# Substitutions in a minibinder against a MobA-like protein

The target is a MobA-like NTP transferase domain-containing protein.

Target sequence: MTAYDALVLAGGAARRLGGVDKPGLAVGGRTLLDRVLAACPDARTVVVVGPERPTERSDLHWTREDPPGGGPVAAVAAGLGQISADRVLLLAADLPFLDGRTVERLLDALAEHDGALLVDAGGRDQPLAGAYRSSALRAALGDLGEPVGLPLRRLLAPLRLVRLADPDGVSYDCDTWEDLELARLRDA

Starting binder: GKEQIEQLIFYVMKAHMIVKRAAKTPESQKFFSEKFIDLLKKILEGPPLQELINMLLDIIRQAQKLSREQGDDDSLSFLQALEALVEQFKKENS

Structure prediction before any mutation:
């Protein structure tokens, strides 16, 4: 199939949970970051936007938005500079159950749209569990001007998006200690 | 058995996602956080499956009550659908 790239947002100190680096927290003996990276083994290029960390994969490109802490749109802008495939995954670094099957679903759905993203059990869009046209993201960024401080919805507003159900809860993200403990129990 | 506990945890995770969004005030957020913490403690203690299911159903029903009071029809609809799945699970494992 057509190649794809992956862009993982692993933003710095703002991604902490009780003073601990959240992407480095483990579920089932693997960090949250490593679990997300394992879901896209066939990505041609993997860019991680955030402070460099030890990872199981060594074939990663690390970058940072300038200035650090500029928000998700600035992080996407920084990462897109190293993306060359027409299709790119945008992934949060705290999705312990993201898997290859779901990545395939997202990429397949993109064929007719500018982006495809999961919708969680509570009906909320999960744009950092999604696949997008790189050209559409670049055009939207160009129209926004300065990306610092902008919420992700501003970047995605002009895109034709398809929303995919998430019946297996693979977009479950770890925002609280309860979330992390539930993820650990599910994995056990 | 192990499969039933795994399925229960999946329902708890779904409930947690919906309730986090339905509980719009600090007071309701604290109330439900404590309910989920209590349920997590019980899961770790290993009590009978039916007790755990009933604790989850109680959380779901209290969240439905909150959603009705707030006029939040979307949350209510998701919680009612989840309640039906958990009730069926309860019957199948009684």
């Amino acid at each position: 199939m057509t190649a794809y790239d992956a862009l993982v947002l692993a933003g710095g100190a703002a991604r902490r949970l009780g003073g601990v680096d959240k992407p480095g927290l483990a579920v089932g003996g693997r960090t949250l970051l490593d679990r997300v990276l394992a879901a896209c083994p066939d990505a041609r290029t993997v860019v991680v936007v955030g402070p460099e960390r030890p990872t199981e994969r060594s074939d990663l490109h690390w970058t940072r938005e300038d200035p650090p802490g500029g928000g998700p749109v600035a992080a996407v802008a920084a990462g897109l500079g190293q993306i060359s495939a027409d299709r790119v995954l945008l992934l949060a670094a705290d999705l312990p159950f993201l898997d290859g099957r779901t990545v395939e679903r997202l990429l397949d759905a993109l064929a007719e749209h500018d982006g495809a993203l999961l919708v969680d059990a509570g009906g909320r869009d999960q744009p950092l569990a999604g696949a997008y046209r790189s050209s559409a993201l670049r055009a939207a960024l160009g129209d926004l001007g300065e990306p610092v401080g902008l919420p992700l919805r501003r970047l995605l507003a002009p895109l034709r998006l398809v929303r995919l159900a998430d019946p297996d809860g693979v977009s479950y993200d770890c925002d609280t200690w309860e979330d992390l403990e539930l993820a650990r129990l599910r994995d056990a | 058995g192990k499969e039933q506990i795994e399925q229960l945890i999946f329902y708890v995770m779904k409930a947690h996602m919906i309730v986090k969004r339905a509980a719009k005030t600090p007071e309701s957020q604290k109330f439900f956080s404590e309910k989920f913490i209590d349920l997590l403690k019980k899961i770790l203690e290993g009590p009978p499956l039916q007790e755990l299911i009933n604790m989850l159903l109680d959380i779901i029903r209290q969240a439905q009550k909150l959603s009705r009071e707030q006029g939040d029809d979307d949350s209510l609809s998701f919680l009612q659908a989840l309640e039906a799945l958990v009730e069926q699970f309860k019957k199948e494992n009684s």

Every structure and every change in binding described here comes from computation, not from measurement.

## 1. Variant K14Q

Should I expect K14Q to leave binding to the target intact, or change it?

Prediction: Change it, for the better. On binder helix 1, Lys14 rests against the target's Ala121, whereas Gln14 only grazes Ala121 and Gly169. Binder Met17 also loses contact with target Tyr172. These contacts do not explain the gain. K14Q is carried forward.

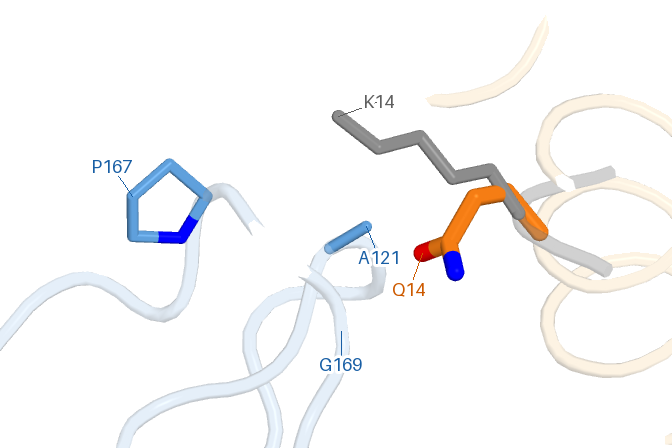
K14Q, with the old side chain in gray, the new one in orange, and target Ala121, Pro167 and Gly169 in blue. In every panel, a dashed line is a polar contact in that particular model; the text counts only contacts that most of the models share.

## 2. Variant M13L, I37L

Do M13L and I37L weaken or strengthen binding?

Prediction: They weaken it greatly. Binder Met13 lies against the target's Phe97, Tyr172, Leu182 and Arg186, and the shorter, branched leucine no longer reaches Phe97. On binder helix 2, Leu37 meets target Glu178 just as Ile37 does. Lost reach at position 13 is the likelier cause, though neither substitution is tested alone. Both are dropped.

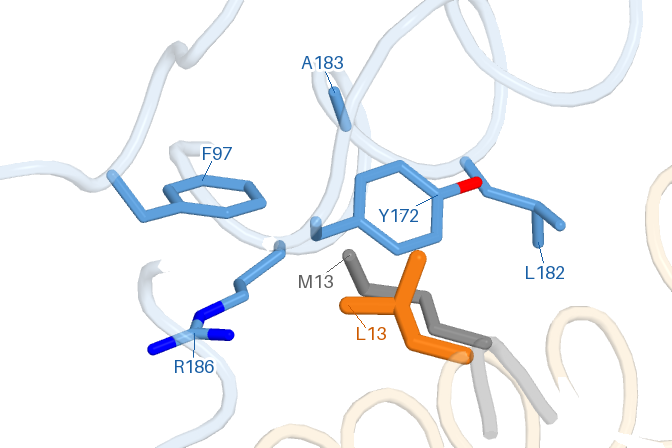
M13L among target Phe97, Tyr172, Leu182 and Arg186.

## 3. Variant H16K, F78R

What do H16K and F78R do to the interaction with the target?

Prediction: They tighten it. Binder His16 hydrogen-bonds to target Asp179, and Lys16 turns this into a salt bridge, a natural match for an acidic helix. On binder helix 4, Phe78 lies over the target's Gly122 and Gly123. Arg78 keeps the Gly122 contact and adds a hydrogen bond to the backbone of target Ala121. Either substitution may account for the gain, which comes even though binder Lys20 and Arg21 lose salt bridges. Both join the best design so far.

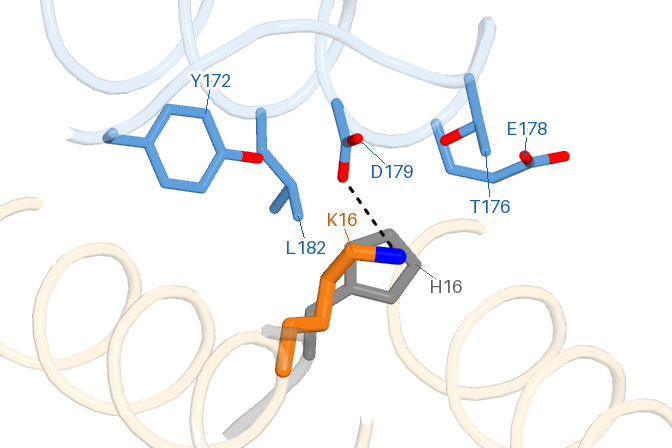
H16K beside target Glu178, Asp179 and Leu182.

## 4. Variant I9A, M17E

What's the effect of I9A and M17E on binding?

Prediction: Neutral. Trimming binder Ile9 to alanine gives up target Leu182 but retains Leu185 and Arg186. Binder Met17 touches the target's Asp120, Ala121 and Tyr172, while Glu17 keeps Tyr172 and brings a negative charge near Asp120 and Asp173. New contacts from binder Lys2 and Phe10 may offset that repulsion. Neither substitution is kept.

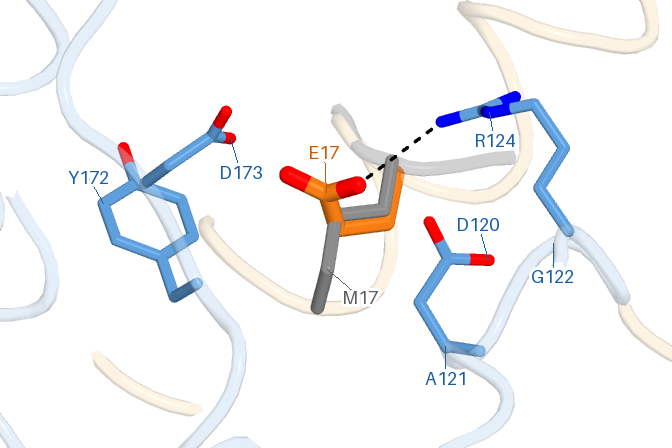
M17E near target Asp120, Tyr172 and Asp173.

## 5. Variant K2V, M13W

Should I expect K2V and M13W to leave binding intact, or change it?

Prediction: Change it, much for the worse. Binder Val2 loses the hydrogen bond that Lys2 makes to the backbone of target Ala188. Replacing binder Met13 with tryptophan retains the target's Tyr172 and Ala183 but forfeits Phe97, Leu182 and Arg186. The rigid rings probably fit poorly where a flexible chain settles, although K2V may share the blame. The pair is discarded.

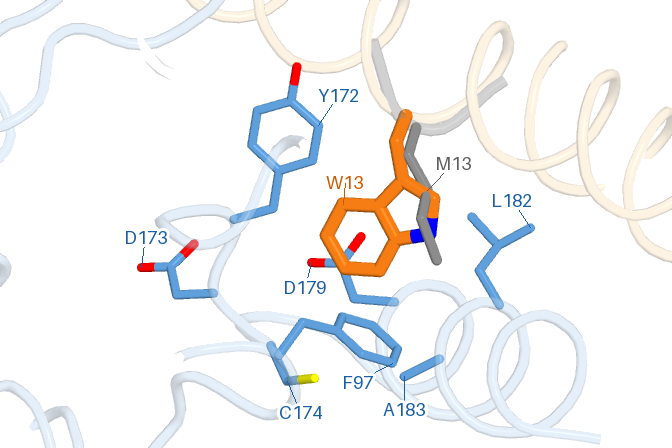
M13W with target Phe97, Tyr172, Leu182 and Ala183.

## 6. Variant L40I, Q62D

Do L40I and Q62D weaken or strengthen binding?

Prediction: Neither; it's steady. On binder helix 2, Ile40 meets the same target residues as Leu40, namely Glu178, Glu181 and Leu182, as one might expect of a side chain with equal size and similar chemistry. Position 62, on binder helix 3, makes no lasting target contact in either form. The best design so far is unchanged.

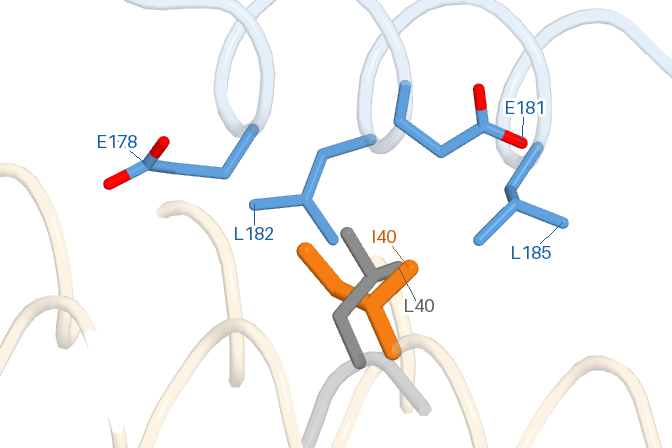
L40I beside target Glu178, Glu181 and Leu182.

## 7. Variant E6Q, L40V

What do E6Q and L40V do to the interaction?

Prediction: They tighten it. Binder Glu6 only brushes the target's Arg186 and Ala188. Gln6, whose amide can donate a hydrogen bond, bonds to the backbone of target Leu185 and leans on Arg186. At binder position 40, the smaller valine trades target Glu178 for Trp177 while keeping Glu181 and Leu182. Both the new bond and the more hydrophobic partner could help, and their shares cannot be separated. Both substitutions are carried forward.

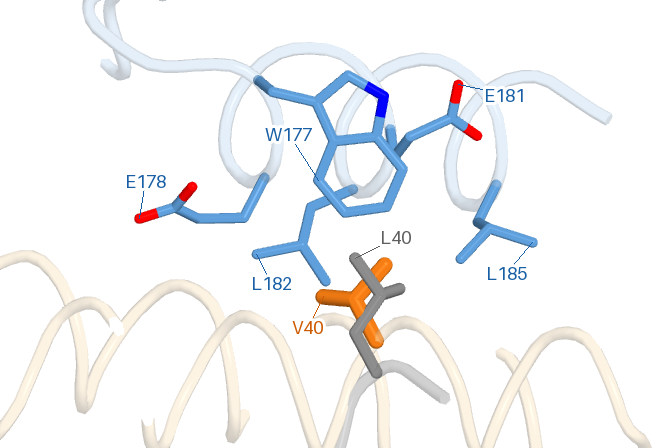
L40V with target Trp177, Glu178, Glu181 and Leu182.

## 8. Variant K16F, R78G

What's the effect of K16F and R78G on binding, in brief?

Prediction: Strongly negative. Binder Lys16 forms salt bridges with the target's Glu178 and Asp179. Phe16 touches both, along with Leu182, but offers them no opposite charge. Binder Gly78 loses the arginine's hydrogen bond to target Ala121 and its contact with Gly122. Polar anchors disappear at both sites, so either loss could matter. Neither substitution is kept.

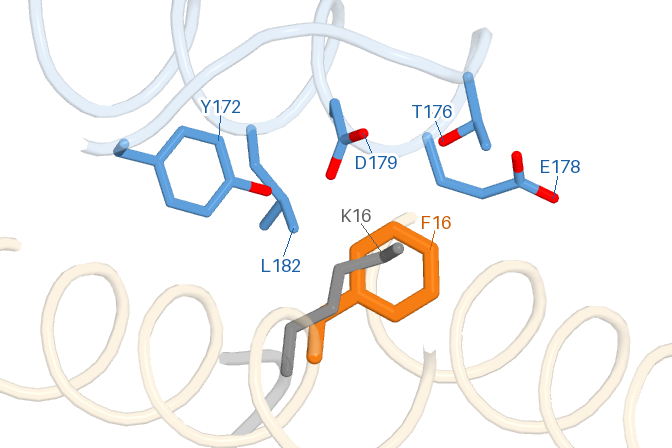
K16F facing target Glu178, Asp179 and Leu182.

## 9. Variant K16Y

Should I expect K16Y to leave binding intact, or change it?

Prediction: Change it, sharply for the worse. Binder Tyr16 hydrogen-bonds to the target's Thr176 and Asp179, but the lysine's salt bridges to Glu178 and Asp179 are gone. So is the bridge from binder Lys20 to target Asp173. Because this substitution stands alone, it gives the clearest sign that a neutral ring, even one making hydrogen bonds, cannot replace a flexible, positively charged chain here. Lys16 stays.

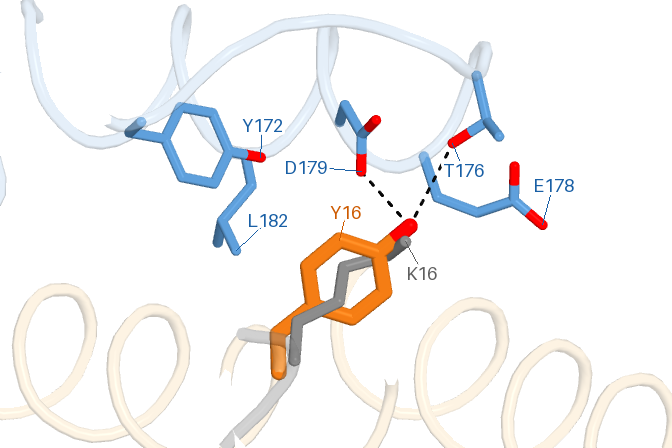
K16Y near target Thr176, Glu178 and Asp179.

## 10. Variant I37E, K41S

Do I37E and K41S weaken or strengthen binding?

Prediction: They weaken it. Binder Ile37 sits against the target's Trp177 and Glu178. Glu37 gives up the tryptophan and sets its charge beside Glu178, which also loses its hydrogen bond from binder Ser33. Shortening binder Lys41 to serine removes only a faint contact with target Trp177, so the acid at position 37 is the more plausible cause. Both are dropped.

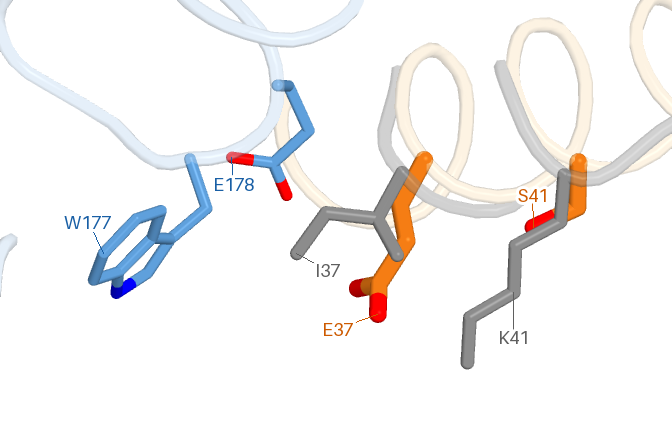
I37E and K41S beside target Trp177 and Glu178.

## 11. Variant M13Y, K16Y

What do M13Y and K16Y do to the interaction?

Prediction: They loosen it severely. The pair replaces binder Met13, which reaches target Phe97, and binder Lys16, which pairs with target Glu178 and Asp179. The complex cannot be modelled reliably, so the tyrosines' contacts are unknown. K16Y is already very costly alone, which leaves the effect of M13Y unresolved. The best design so far stands.

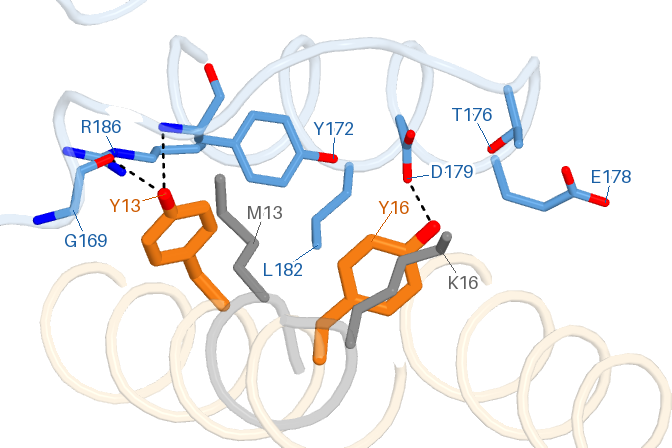
M13Y and K16Y with target Tyr172, Glu178, Asp179 and Leu182.

## 12. Variant K16R, L44Y

What's the effect of K16R and L44Y on binding?

Prediction: Neutral. Binder Arg16 preserves the salt bridges to target Glu178 and Asp179 and adds a hydrogen bond to Thr176, consistent with positive charge being what this site needs. On binder helix 2, Tyr44 keeps the leucine's contact with target Leu185 and hydrogen-bonds to Glu181. The extra bonds bring no net gain, perhaps because binder Met13 and Val40 lose some hydrophobic contact. Neither substitution is adopted.

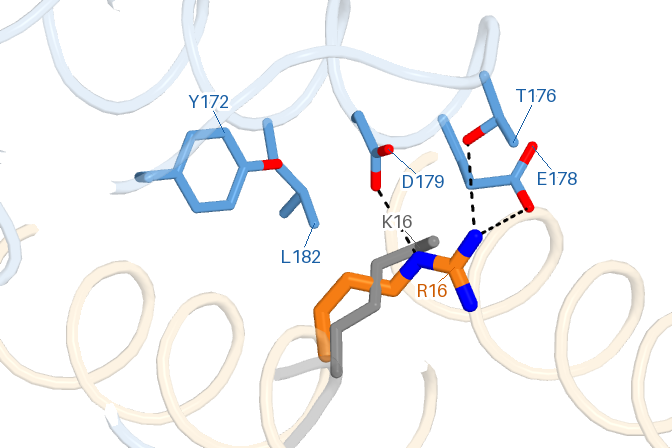
K16R facing target Thr176, Glu178 and Asp179.

## 13. Variant I18V, R78M

Should I expect I18V and R78M to leave binding intact, or change it?

Prediction: Leave it intact. Binder Ile18 touches the target's loop at Ala121 and Gly122, while Val18 reaches only Ala121. Binder Met78 still covers target Gly122 but lacks the arginine's backbone hydrogen bond. That bond therefore seems dispensable, at least while a long side chain lies over the loop. Ile18 and Arg78 remain in the binder.

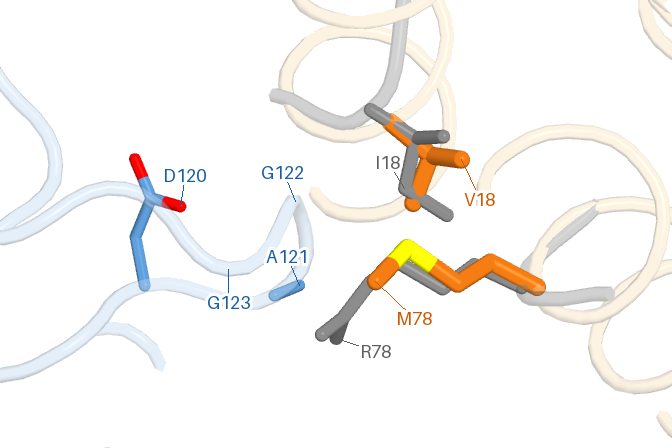
I18V and R78M along target Asp120, Ala121, Gly122 and Gly123.

## 14. Variant I18L, S33Y

Do I18L and S33Y weaken or strengthen binding?

Prediction: They weaken it greatly. Binder Leu18 loses target Gly122, but so does the tolerated Val18, which points suspicion toward position 33 on helix 2. There, tyrosine hydrogen-bonds to target Glu178 as serine does, and also presses against Thr176 and Glu178. Its bulk may disturb binder Lys16, which no longer lies closely against target Glu178 and Asp179. The pair is discarded.

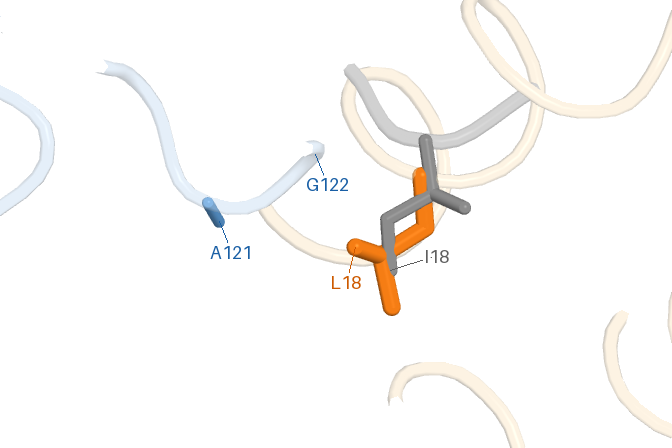
I18L beside target Ala121 and Gly122.

## 15. Variant I43M

What does I43M do to the interaction?

Prediction: Nothing notable; the interaction holds. On binder helix 2, Ile43 and Met43 both rest on target Leu185, and no other contact changes. This hydrophobic spot appears to accept a branched or an unbranched chain. I43M is not carried forward.

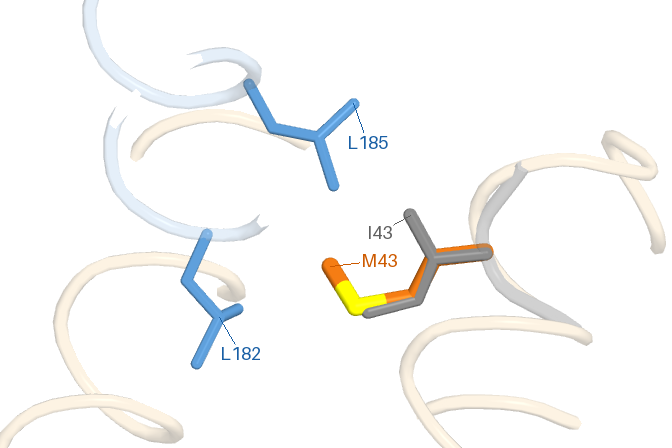
I43M near target Leu182 and Leu185.

## 16. Variant K41F

What's the effect of K41F on binding?

Prediction: Neutral. Binder Lys41 only skims target Trp177, and Phe41 finds no stable target contact despite the nearby aromatic ring. Binder Arg21 loses touch with target Arg124 at no evident cost. Position 41 seems too peripheral to contribute much, and the lysine stays.

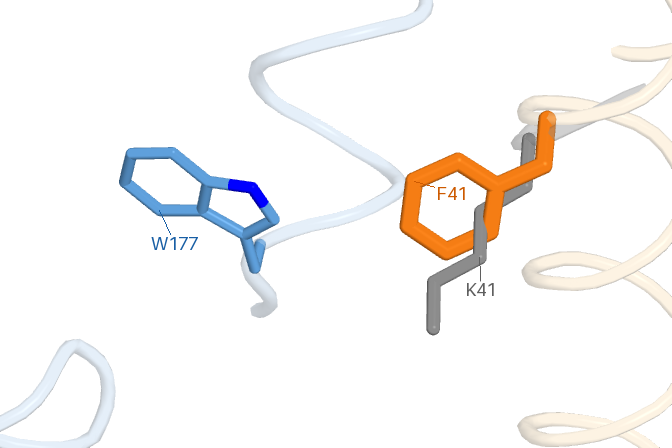
K41F with target Trp177.

## 17. Variant I9T, S33L

Should I expect I9T and S33L to leave binding intact, or change it?

Prediction: Change it, much for the worse. Binder Thr9 keeps the isoleucine's contacts with target Leu185 and Arg186 and adds Leu182. Binder Leu33 cannot make the serine's hydrogen bond to target Glu178 and finds no lasting partner. The binder shifts, and its Gln6 bonds to the backbone of target Ala188 instead of Leu185. Since alanine is tolerated at position 9, S33L is the stronger suspect, though the polar threonine may contribute. Both are dropped.

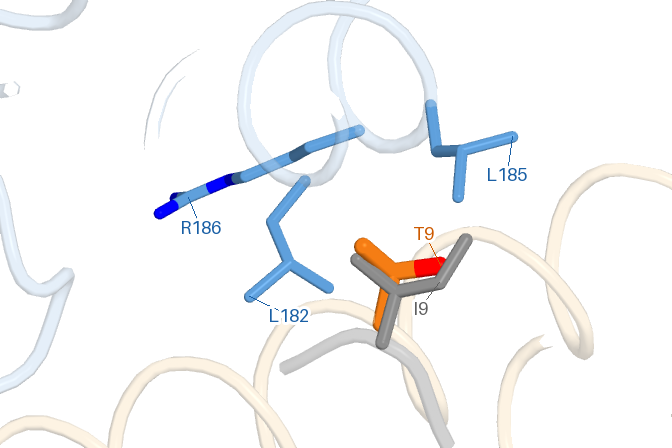
I9T among target Leu182, Leu185 and Arg186.

## What this target wants from a binder

The best design overall is variant 7, which carries E6Q, K14Q, H16K, L40V and F78R. It is predicted to bind far better than the starting binder, with a confidently modelled interface.

Final sequence: GKEQIQQLIFYVMQAKMIVKRAAKTPESQKFFSEKFIDLVKKILEGPPLQELINMLLDIIRQAQKLSREQGDDDSLSRLQALEALVEQFKKENS

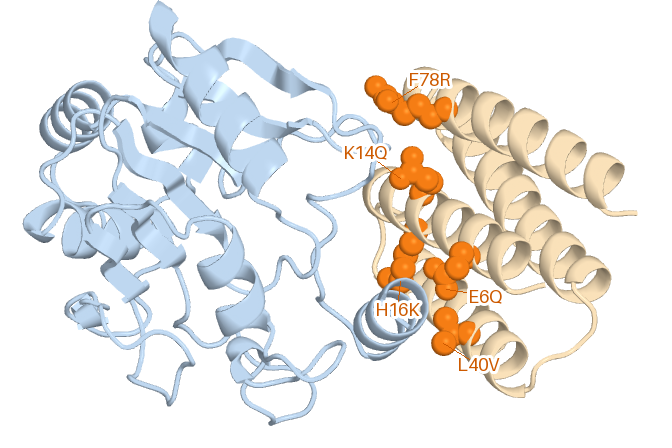
The final complex, with the target in pale blue, the binder in pale orange, and side chains that differ from the start as orange spheres.

On binder helix 1, the predictions favor lysine or arginine at position 16, facing the target's Glu178 and Asp179. They also favor a long, flexible methionine at position 13, reaching target Phe97, and glutamine at positions 6 and 14.

On binder helix 2, they favor a small hydrogen-bonding serine at position 33, and hydrophobic side chains at 37, 40, 43 and 44 along the target helix that bears Trp177, Leu182 and Leu185. On binder helix 4, arginine or methionine at position 78 suits the target's loop around Gly122.

They argue against phenylalanine or tyrosine at binder position 16, branched or aromatic residues at 13, bulk at 33 and a negative charge at 37. Of these warnings, only the one against Tyr16 rests on an isolated substitution, and the others are inferred from pairs.